Minibinder design against an aminoglycoside-2''-adenylyltransferase

The target was an aminoglycoside-2''-adenylyltransferase from an unclassified Halobacillus.

Target sequence: MFEPCRNIGDWMRDFPGRWWVAGGWAVDLHIGEETRHHHNVDIALIEPEDSSFFRDWSPLGTSPSGSLRVLAPTGEEVNVWLQEQEKERFRFSAAVHYDLSSMHLRSENGLPYLNPEIVLLYKAFSDTEKNEADFKLLYPHLNEHQKEWLKQGLMHHRPQHHWLIRLLY

Starting binder: HKSKKKKKLAQLASEFKELKKKYKRYEKNKDDDDAFFFDGDDDDDDDDDGGGFFNLGRNLRFIARWLRDQAKEYGDDDDVADFFLLV

This is the structural model for those sequences.
Amino acid sequence: MFEPCRNIGDWMRDFPGRWWVAGGWAVDLHIGEETRHHHNVDIALIEPEDSSFFRDWSPLGTSPSGSLRVLAPTGEEVNVWLQEQEKERFRFSAAVHYDLSSMHLRSENGLPYLNPEIVLLYKAFSDTEKNEADFKLLYPHLNEHQKEWLKQGLMHHRPQHHWLIRLLY
Amino acid sequence: HKSKKKKKLAQLASEFKELKKKYKRYEKNKDDDDAFFFDGDDDDDDDDDGGGFFNLGRNLRFIARWLRDQAKEYGDDDDVADFFLLV
Repeated sequence: MFEPCRNIGDWMRDFPGRWWVAGGWAVDLHIGEETRHHHNVDIALIEPEDSSFFRDWSPLGTSPSGSLRVLAPTGEEVNVWLQEQEKERFRFSAAVHYDLSSMHLRSENGLPYLNPEIVLLYKAFSDTEKNEADFKLLYPHLNEHQKEWLKQGLMHHRPQHHWLIRLLY
Repeated sequence: HKSKKKKKLAQLASEFKELKKKYKRYEKNKDDDDAFFFDGDDDDDDDDDGGGFFNLGRNLRFIARWLRDQAKEYGDDDDVADFFLLV
């Protein structure tokens, strides 16, 4: 179970920077089961000083939203999302940050994945059926700190988003 | 192998150029708080997360560096390498 994420995790073991599974696979890793089919593995990373780590990865293209799409040497299609750091904090946006030390969790197999509240804030910018399903699955698994962080991020970026109704009540 | 990869690199270089156009439009609006995210309309329907991309400028630098590193494997007389000199 989680074979695409494990294959990427094996390759990324030697990555010199910070990286995490993101997107739909991060939802499934947090739930502990594969909840739907995923065509790609999304990874978030902070750019290393030496980009040669990815020289064996093959280009597939870019997404309309600007991710780099690549084929990993292990055979998975991967979307790469570069993230910004300000001191000891992950920068989601100019107004929304998260402490680097606590922004990820680990699966039973030790795979690092983004906190579900961070994943959900990204998903809130696209009103797809898949993103709605991911929110519904994750909501019962959010603690109060996670809900508060997501609520504050949504109030800033998407103050009319319908997820706020659930989070406020 | 090399011929197929060369074609994909040329495609990626073209897509990079289009992304640079979006970045210039985004750069003009960056003083708006977090107005840099794209519309979430990813119309390829293959389960991509269409989430906002808050660090587009950093991604463009990574993609440019990636493309230059890949192009070195094909030499300077490659059309792909010459394309990057024009970008």

All structures and binding changes described here are computational predictions, not observations.

The first step was K22->F + D42->S + I63->N. Binder K22 had hydrogen-bonded to the target's P64 backbone, D42 had grazed target P64 and S65, and I63 had rested on target L68. Predicted binding deteriorated. The complex could not be modelled reliably, but losing a hydrogen-bond donor and a nonpolar contact may both have hurt.

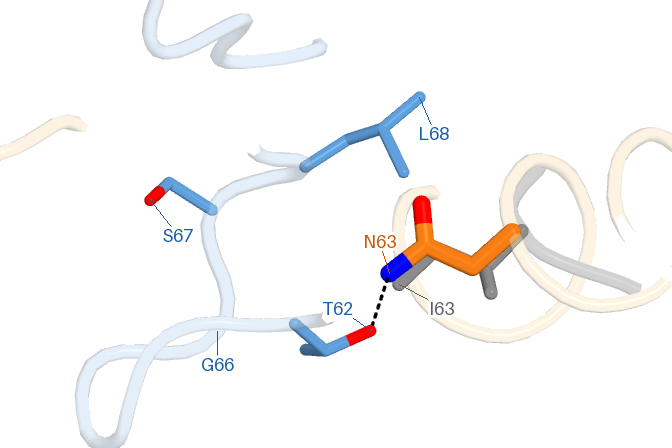
I63->N near target T62, G66, S67 and L68, with the old side chain gray, the new one orange and target residues blue. Throughout, dashed lines are the polar contacts of just the one model drawn; a bond that most other predictions lack is treated as absent in the text.

Next came D33->L + F54->Y + W66->S + E73->Y. Binder F54 had lain against target Y122 and W66 against target L68 and V70, while D33 and E73 had made only glancing contact. The combination impaired predicted binding and left the pose uncertain. Serine's inability to cover the nonpolar patch under W66 was one possible cause.

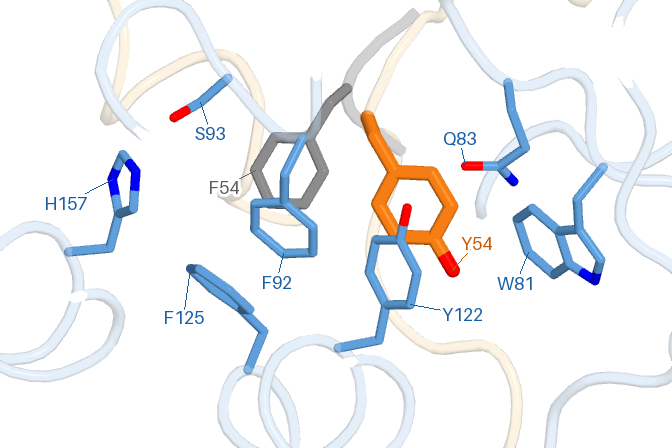
F54->Y among target W81, F92, Y122, F125 and H157.

In D45->I + D48->F + W66->Y, binder D45 had lacked a steady partner, D48 had hydrogen-bonded to target N79, and W66 had covered target L68 and V70. Judged against the starting design, the modelled hold was firmer, and all three were kept. F48 settled among target A22, G23, D42, W81, L114 and Y122. Y66 retained the old contacts, added target F54 and P59, and hydrogen-bonded to the target's W57 backbone. With I45 only skimming target K130, the rings were the likelier contributors.

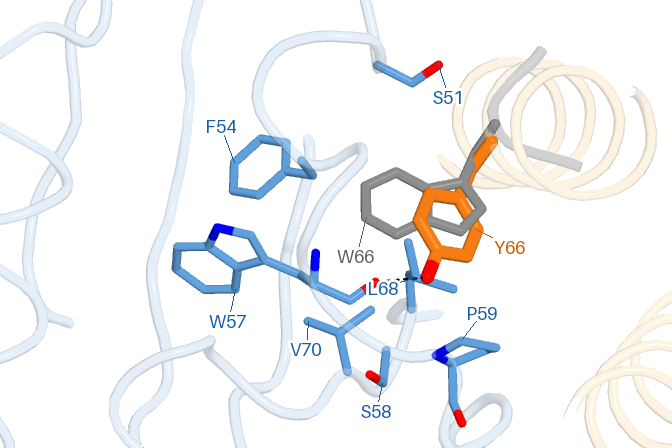
W66->Y beside target F54, W57, P59, L68 and V70.

K22->R + D46->N + R61->Y changed the binder's link to the target P64 backbone and residues that had brushed target N40 and E49, respectively. Predicted binding remained comparable, and the mutations were dropped. R22 preserved the hydrogen bond, and the other two stayed marginal, which probably explained the tie.

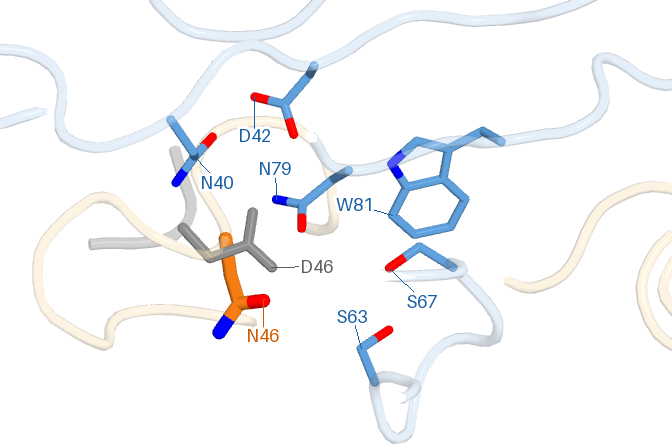
D46->N near target N40, S63, N79 and W81.

F48->Y + N59->G + F62->R + R65->H followed. Binder F48 had sat by target W81 and Y122, N59 had bonded to the target's L82 backbone, F62 had covered target F54, L68 and L82, and R65 had paired with target E49. The set severely impaired predicted binding, and no dependable pose emerged. A charge on a nonpolar patch and a helix-weakening glycine were both plausible liabilities.

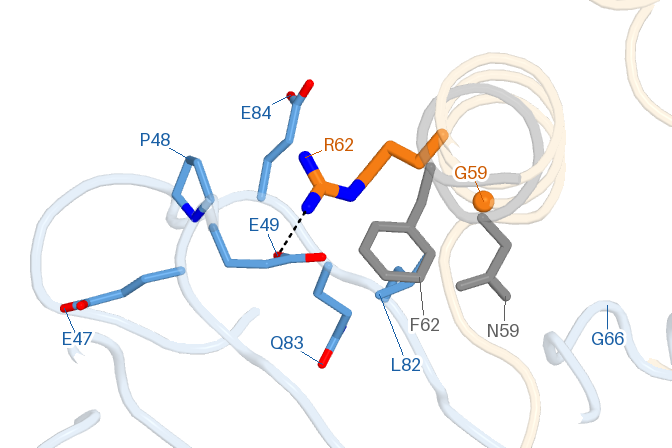
F62->R and N59->G near target E49, G66, L82 and E84.

In G40->F + D49->E, binder G40 had lacked a lasting contact, and D49 had lightly touched target S65, W81, K123 and N131. Against the best design so far, the predicted hold was neither firmer nor looser, so neither was kept. F40 reached target S65 and E49 only grazed target N131, apparently too little to matter.

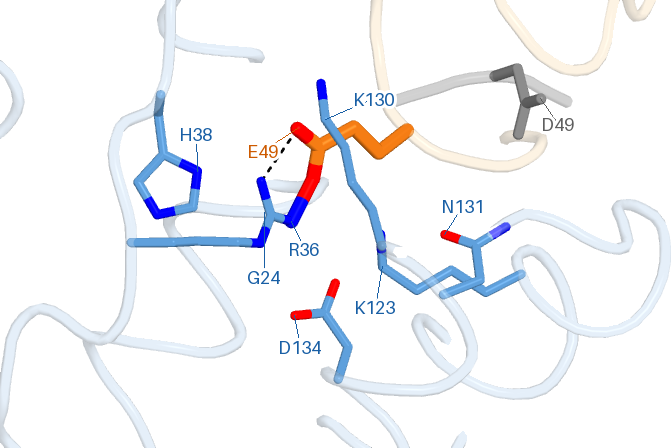
D49->E near target K123, K130 and N131, with the old binder laid onto the new pose.

N55->H replaced a binder residue at the fringe of target L82, E84 and R91. Predicted binding improved, and the histidine was carried forward. It hydrogen-bonded to target Q83 and Y122 and leaned on target Q83 and E84. Its polar ring probably supplied reach and surface that asparagine lacked.

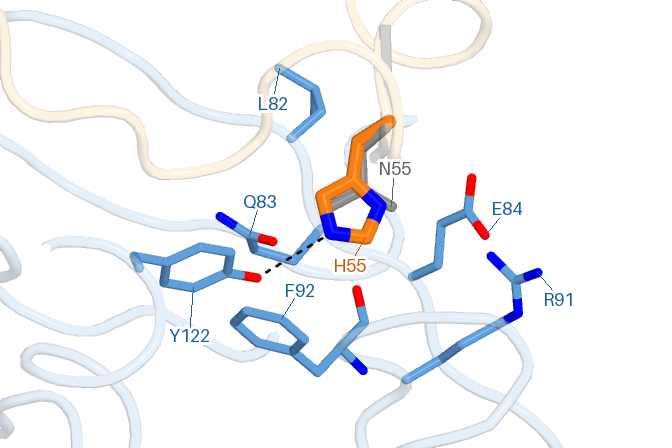
N55->H among target Q83, E84, F92 and Y122.

In L9->K + E15->P + F48->L, binder L9 had rested on target P59, E15 had hydrogen-bonded to target T62, and F48 had lain against target A22, W81 and Y122. The combination greatly impaired computed binding. The binder shifted: K9 lost contact, P15 met target G61, and L48 moved to target S63. A proline within the first helix and the missing ring could each have contributed.

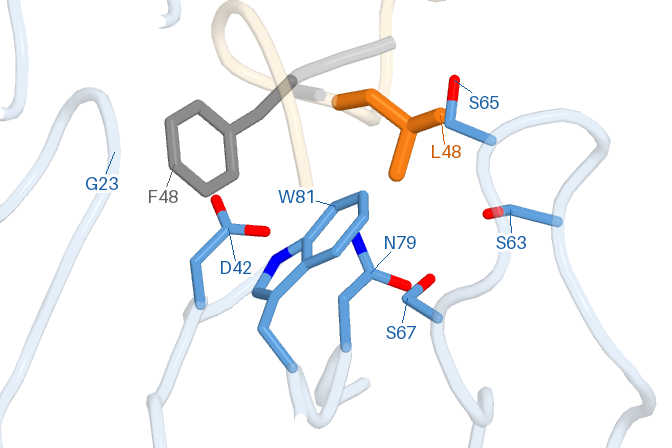
F48->L near target D42, S63, N79 and W81.

L9->A then shortened the same binder leucine beside target P59 on its own. Judged against the best design so far, the predicted hold was looser. A9 had no steady partner, and binder K5 and L12 also lost contacts, suggesting that leucine's bulk helped seat the first helix.

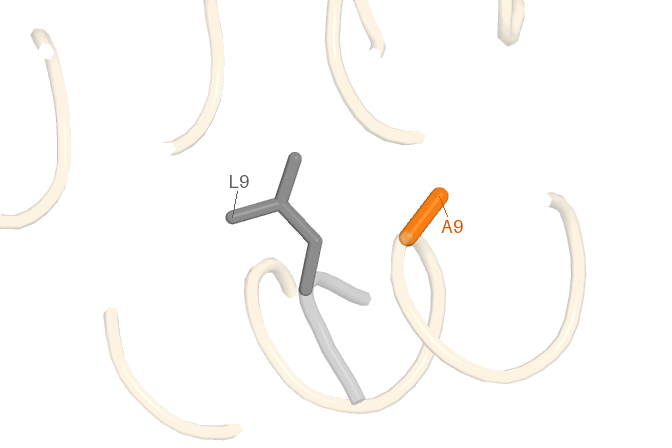
L9->A, with the old binder laid onto the new pose and no target residue close enough to draw.

D49->G + G50->S altered the entry to the binder's second helix, where D49 had skimmed target S65 and W81 and the G50 backbone had bonded to target Q83. Modelled binding improved, and both were retained. S50 touched target F125 and formed a backbone-to-backbone bond with target Y122, while binder D46 gained target S63 and W81, and D47 gained target G24. G49 made little contact itself, so its flexibility may have let the loop settle.

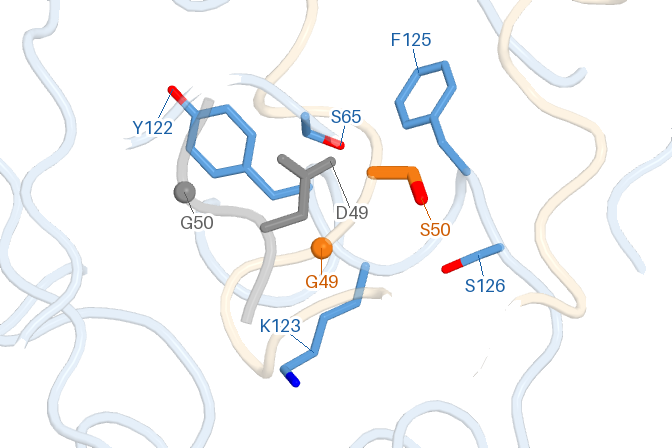
G50->S and D49->G near target Y122, K123 and F125, with the old binder laid onto the new pose.

In L12->R + F53->I + H55->L + N59->Q, binder L12 had touched target G61 and L68, F53 had grazed target S65, H55 had bonded to target Q83 and Y122, and N59 to the target's L82 backbone. The set impaired predicted binding. R12 reached target P59, I53 met target F125, and Q59 added backbone bonds. However, L55 could not replace histidine's hydrogen bonds, a likely source of the loss.

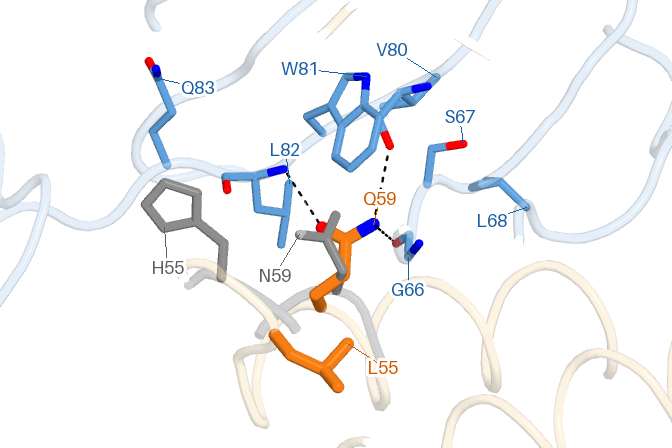
N59->Q and H55->L near target G66, V80, L82 and Q83.

E15->Y + R61->E + F62->N + I63->V came next. Binder E15 had bonded to target T62, R61 had brushed target E49, F62 had spanned a patch including target F54, L68 and L82, and I63 had touched target L68. The computed hold matched that of the best design so far, which stayed in place. N62 kept only target L82, but Y15 lay along target P59 to G61 and V63 touched target T62 and L68, perhaps compensating.

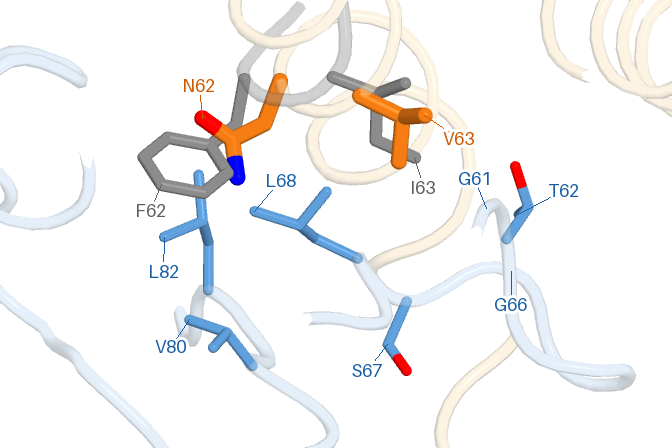
F62->N and I63->V near target T62, L68, V80 and L82.

H55->N restored the binder's original residue where histidine had bonded to target Q83 and Y122 and rested against target F92. Predicted binding deteriorated sharply. N55 touched only target E84, and binder D46 lost target W81. This single mutation again suggested that histidine's reach and bonding mattered.

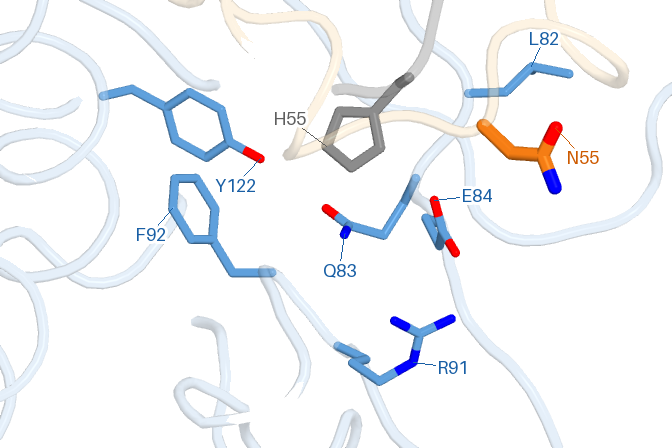
H55->N among target Q83, E84, F92 and Y122.

In K8->I + Q11->M + Y66->V, binder K8 had touched target P59, Q11 had grazed target L60, and Y66 had filled the patch around target F54, P59, L68 and V70. The mutations impaired modelled binding. I8 and M11 made little contact, and V66 reached only target L68, probably being too small to fill the site and unable to bond to target W57.

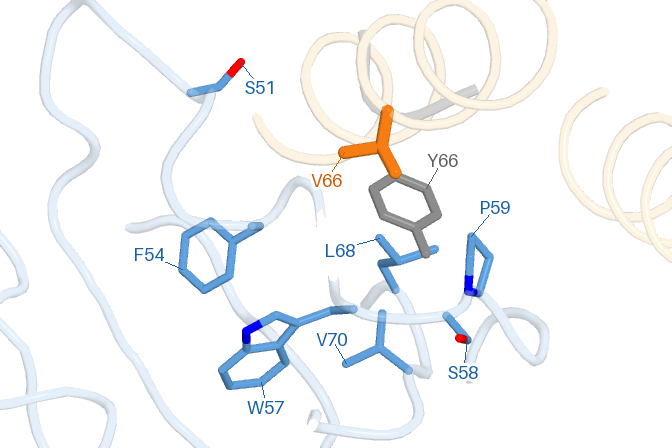
Y66->V beside target F54, W57, P59, L68 and V70.

L12->R + K22->R + G52->A + L56->M followed. Binder L12 had touched target G61 and L68, K22 had bonded to the target's P64 backbone, and G52 and L56 had skimmed target W81 and S65, respectively, among other residues. Against the best design so far, the predicted hold was firmer, and all four were kept. R22 bonded to the backbone of target S63 and P64, A52 met target W81, and M56 met target S65, although R12 and binder E15 lost contact. A snugger second helix may have helped, since both arginines had appeared earlier in sets that brought no gain.

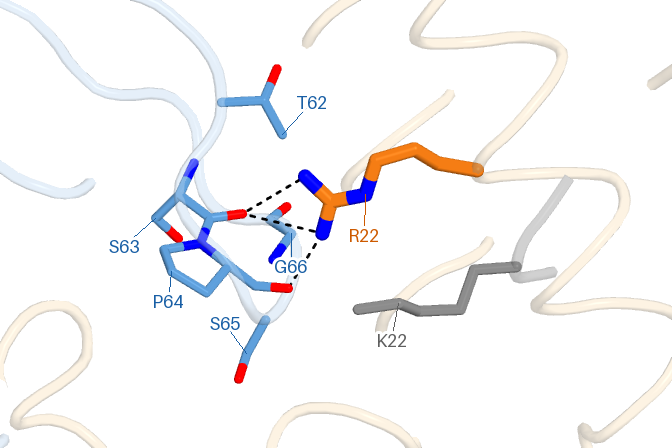
K22->R beside target S63, P64 and S65.

In F37->Y + D44->E + F48->T + F62->L, binder F37 had lain along target F125 to D127 and R158, and D44 had been free. F48 had adjoined target A22, D42, W81 and Y122, and F62 the target's L68 patch. Predicted binding deteriorated greatly. Y37 and T48 gained hydrogen bonds to target D127 and D42, respectively, but T48 lost target A22 and Y122, and L62 kept only target L82. The new bonds apparently could not repay the lost aromatic surface.

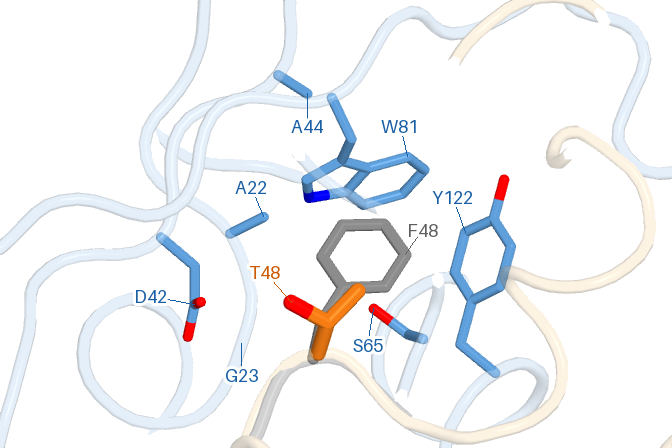
F48->T among target A22, D42, W81 and Y122.

In D44->K + D47->N + A52->T + F54->I, binder D44 had lacked a partner, and D47 had formed salt bridges with target R36 and K123. A52 had touched target W81, and F54 had nestled among target F92, S93, F125 and H157. The set severely impaired computed binding. The pose shifted, N47 lost steady contact, T52 moved to target F92, and I54 touched only target R91 and S93. Removing the charge and the ring were both credible causes.

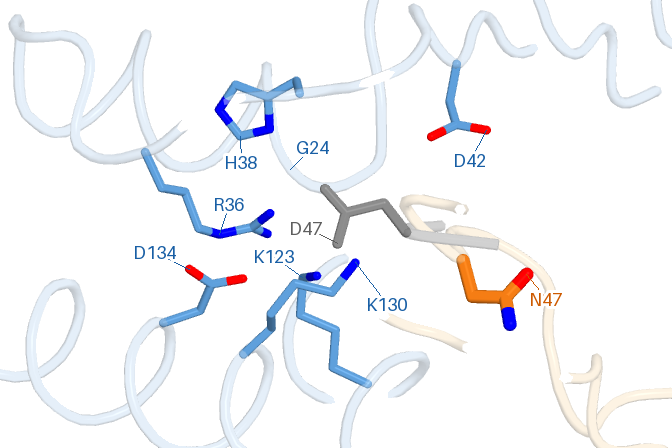
D47->N near target G24, R36, H38 and K123.

The best design overall came from L12->R + K22->R + G52->A + L56->M and also carried D45->I + D48->F + W66->Y, N55->H and D49->G + G50->S. It was predicted to bind far better than the start, with a confidently modelled interface.

Final binder: HKSKKKKKLAQRASEFKELKKRYKRYEKNKDDDDAFFFDGDDDDIDDFGSGAFFHMGRNLRFIARYLRDQAKEYGDDDDVADFFLLV

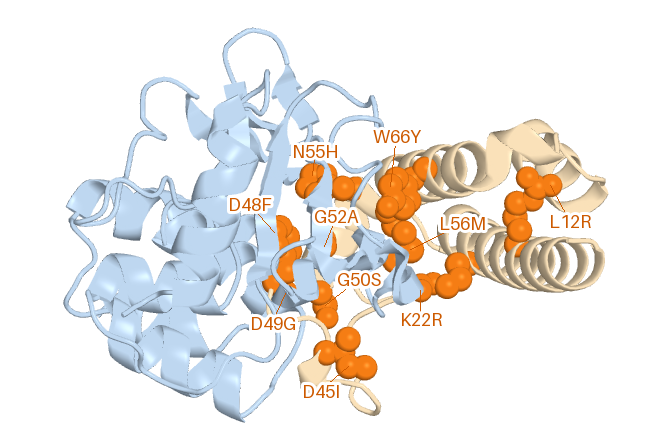
The final complex, with the target pale blue, the binder pale orange and side chains that differ from the start as orange spheres.

The predictions favor an interface carried by the binder's central loop and second helix. The best-isolated preference is histidine at binder position 55, bonding to target Y122 beside Q83 and E84. Leucine at binder position 9 also outperformed alanine, though it was not among the final contacts.

Evidence from combined mutations favors phenylalanine at binder 48 against target W81 and Y122, tyrosine at 66 over target F54, P59, L68 and V70, and phenylalanine at 54 by target F92 and F125. It also favors aspartate at binder 47 facing target R36 and K123, small residues at 49 to 52, and a hydrogen-bond donor at 22 for the target's P64 backbone. Binder F62 covers much surface, but one variant replaced it without predicted loss. The changes the predictions argue against are shrinking the rings at binder 48, 54 and 66, neutralizing 47, and giving up the histidine's hydrogen bonds.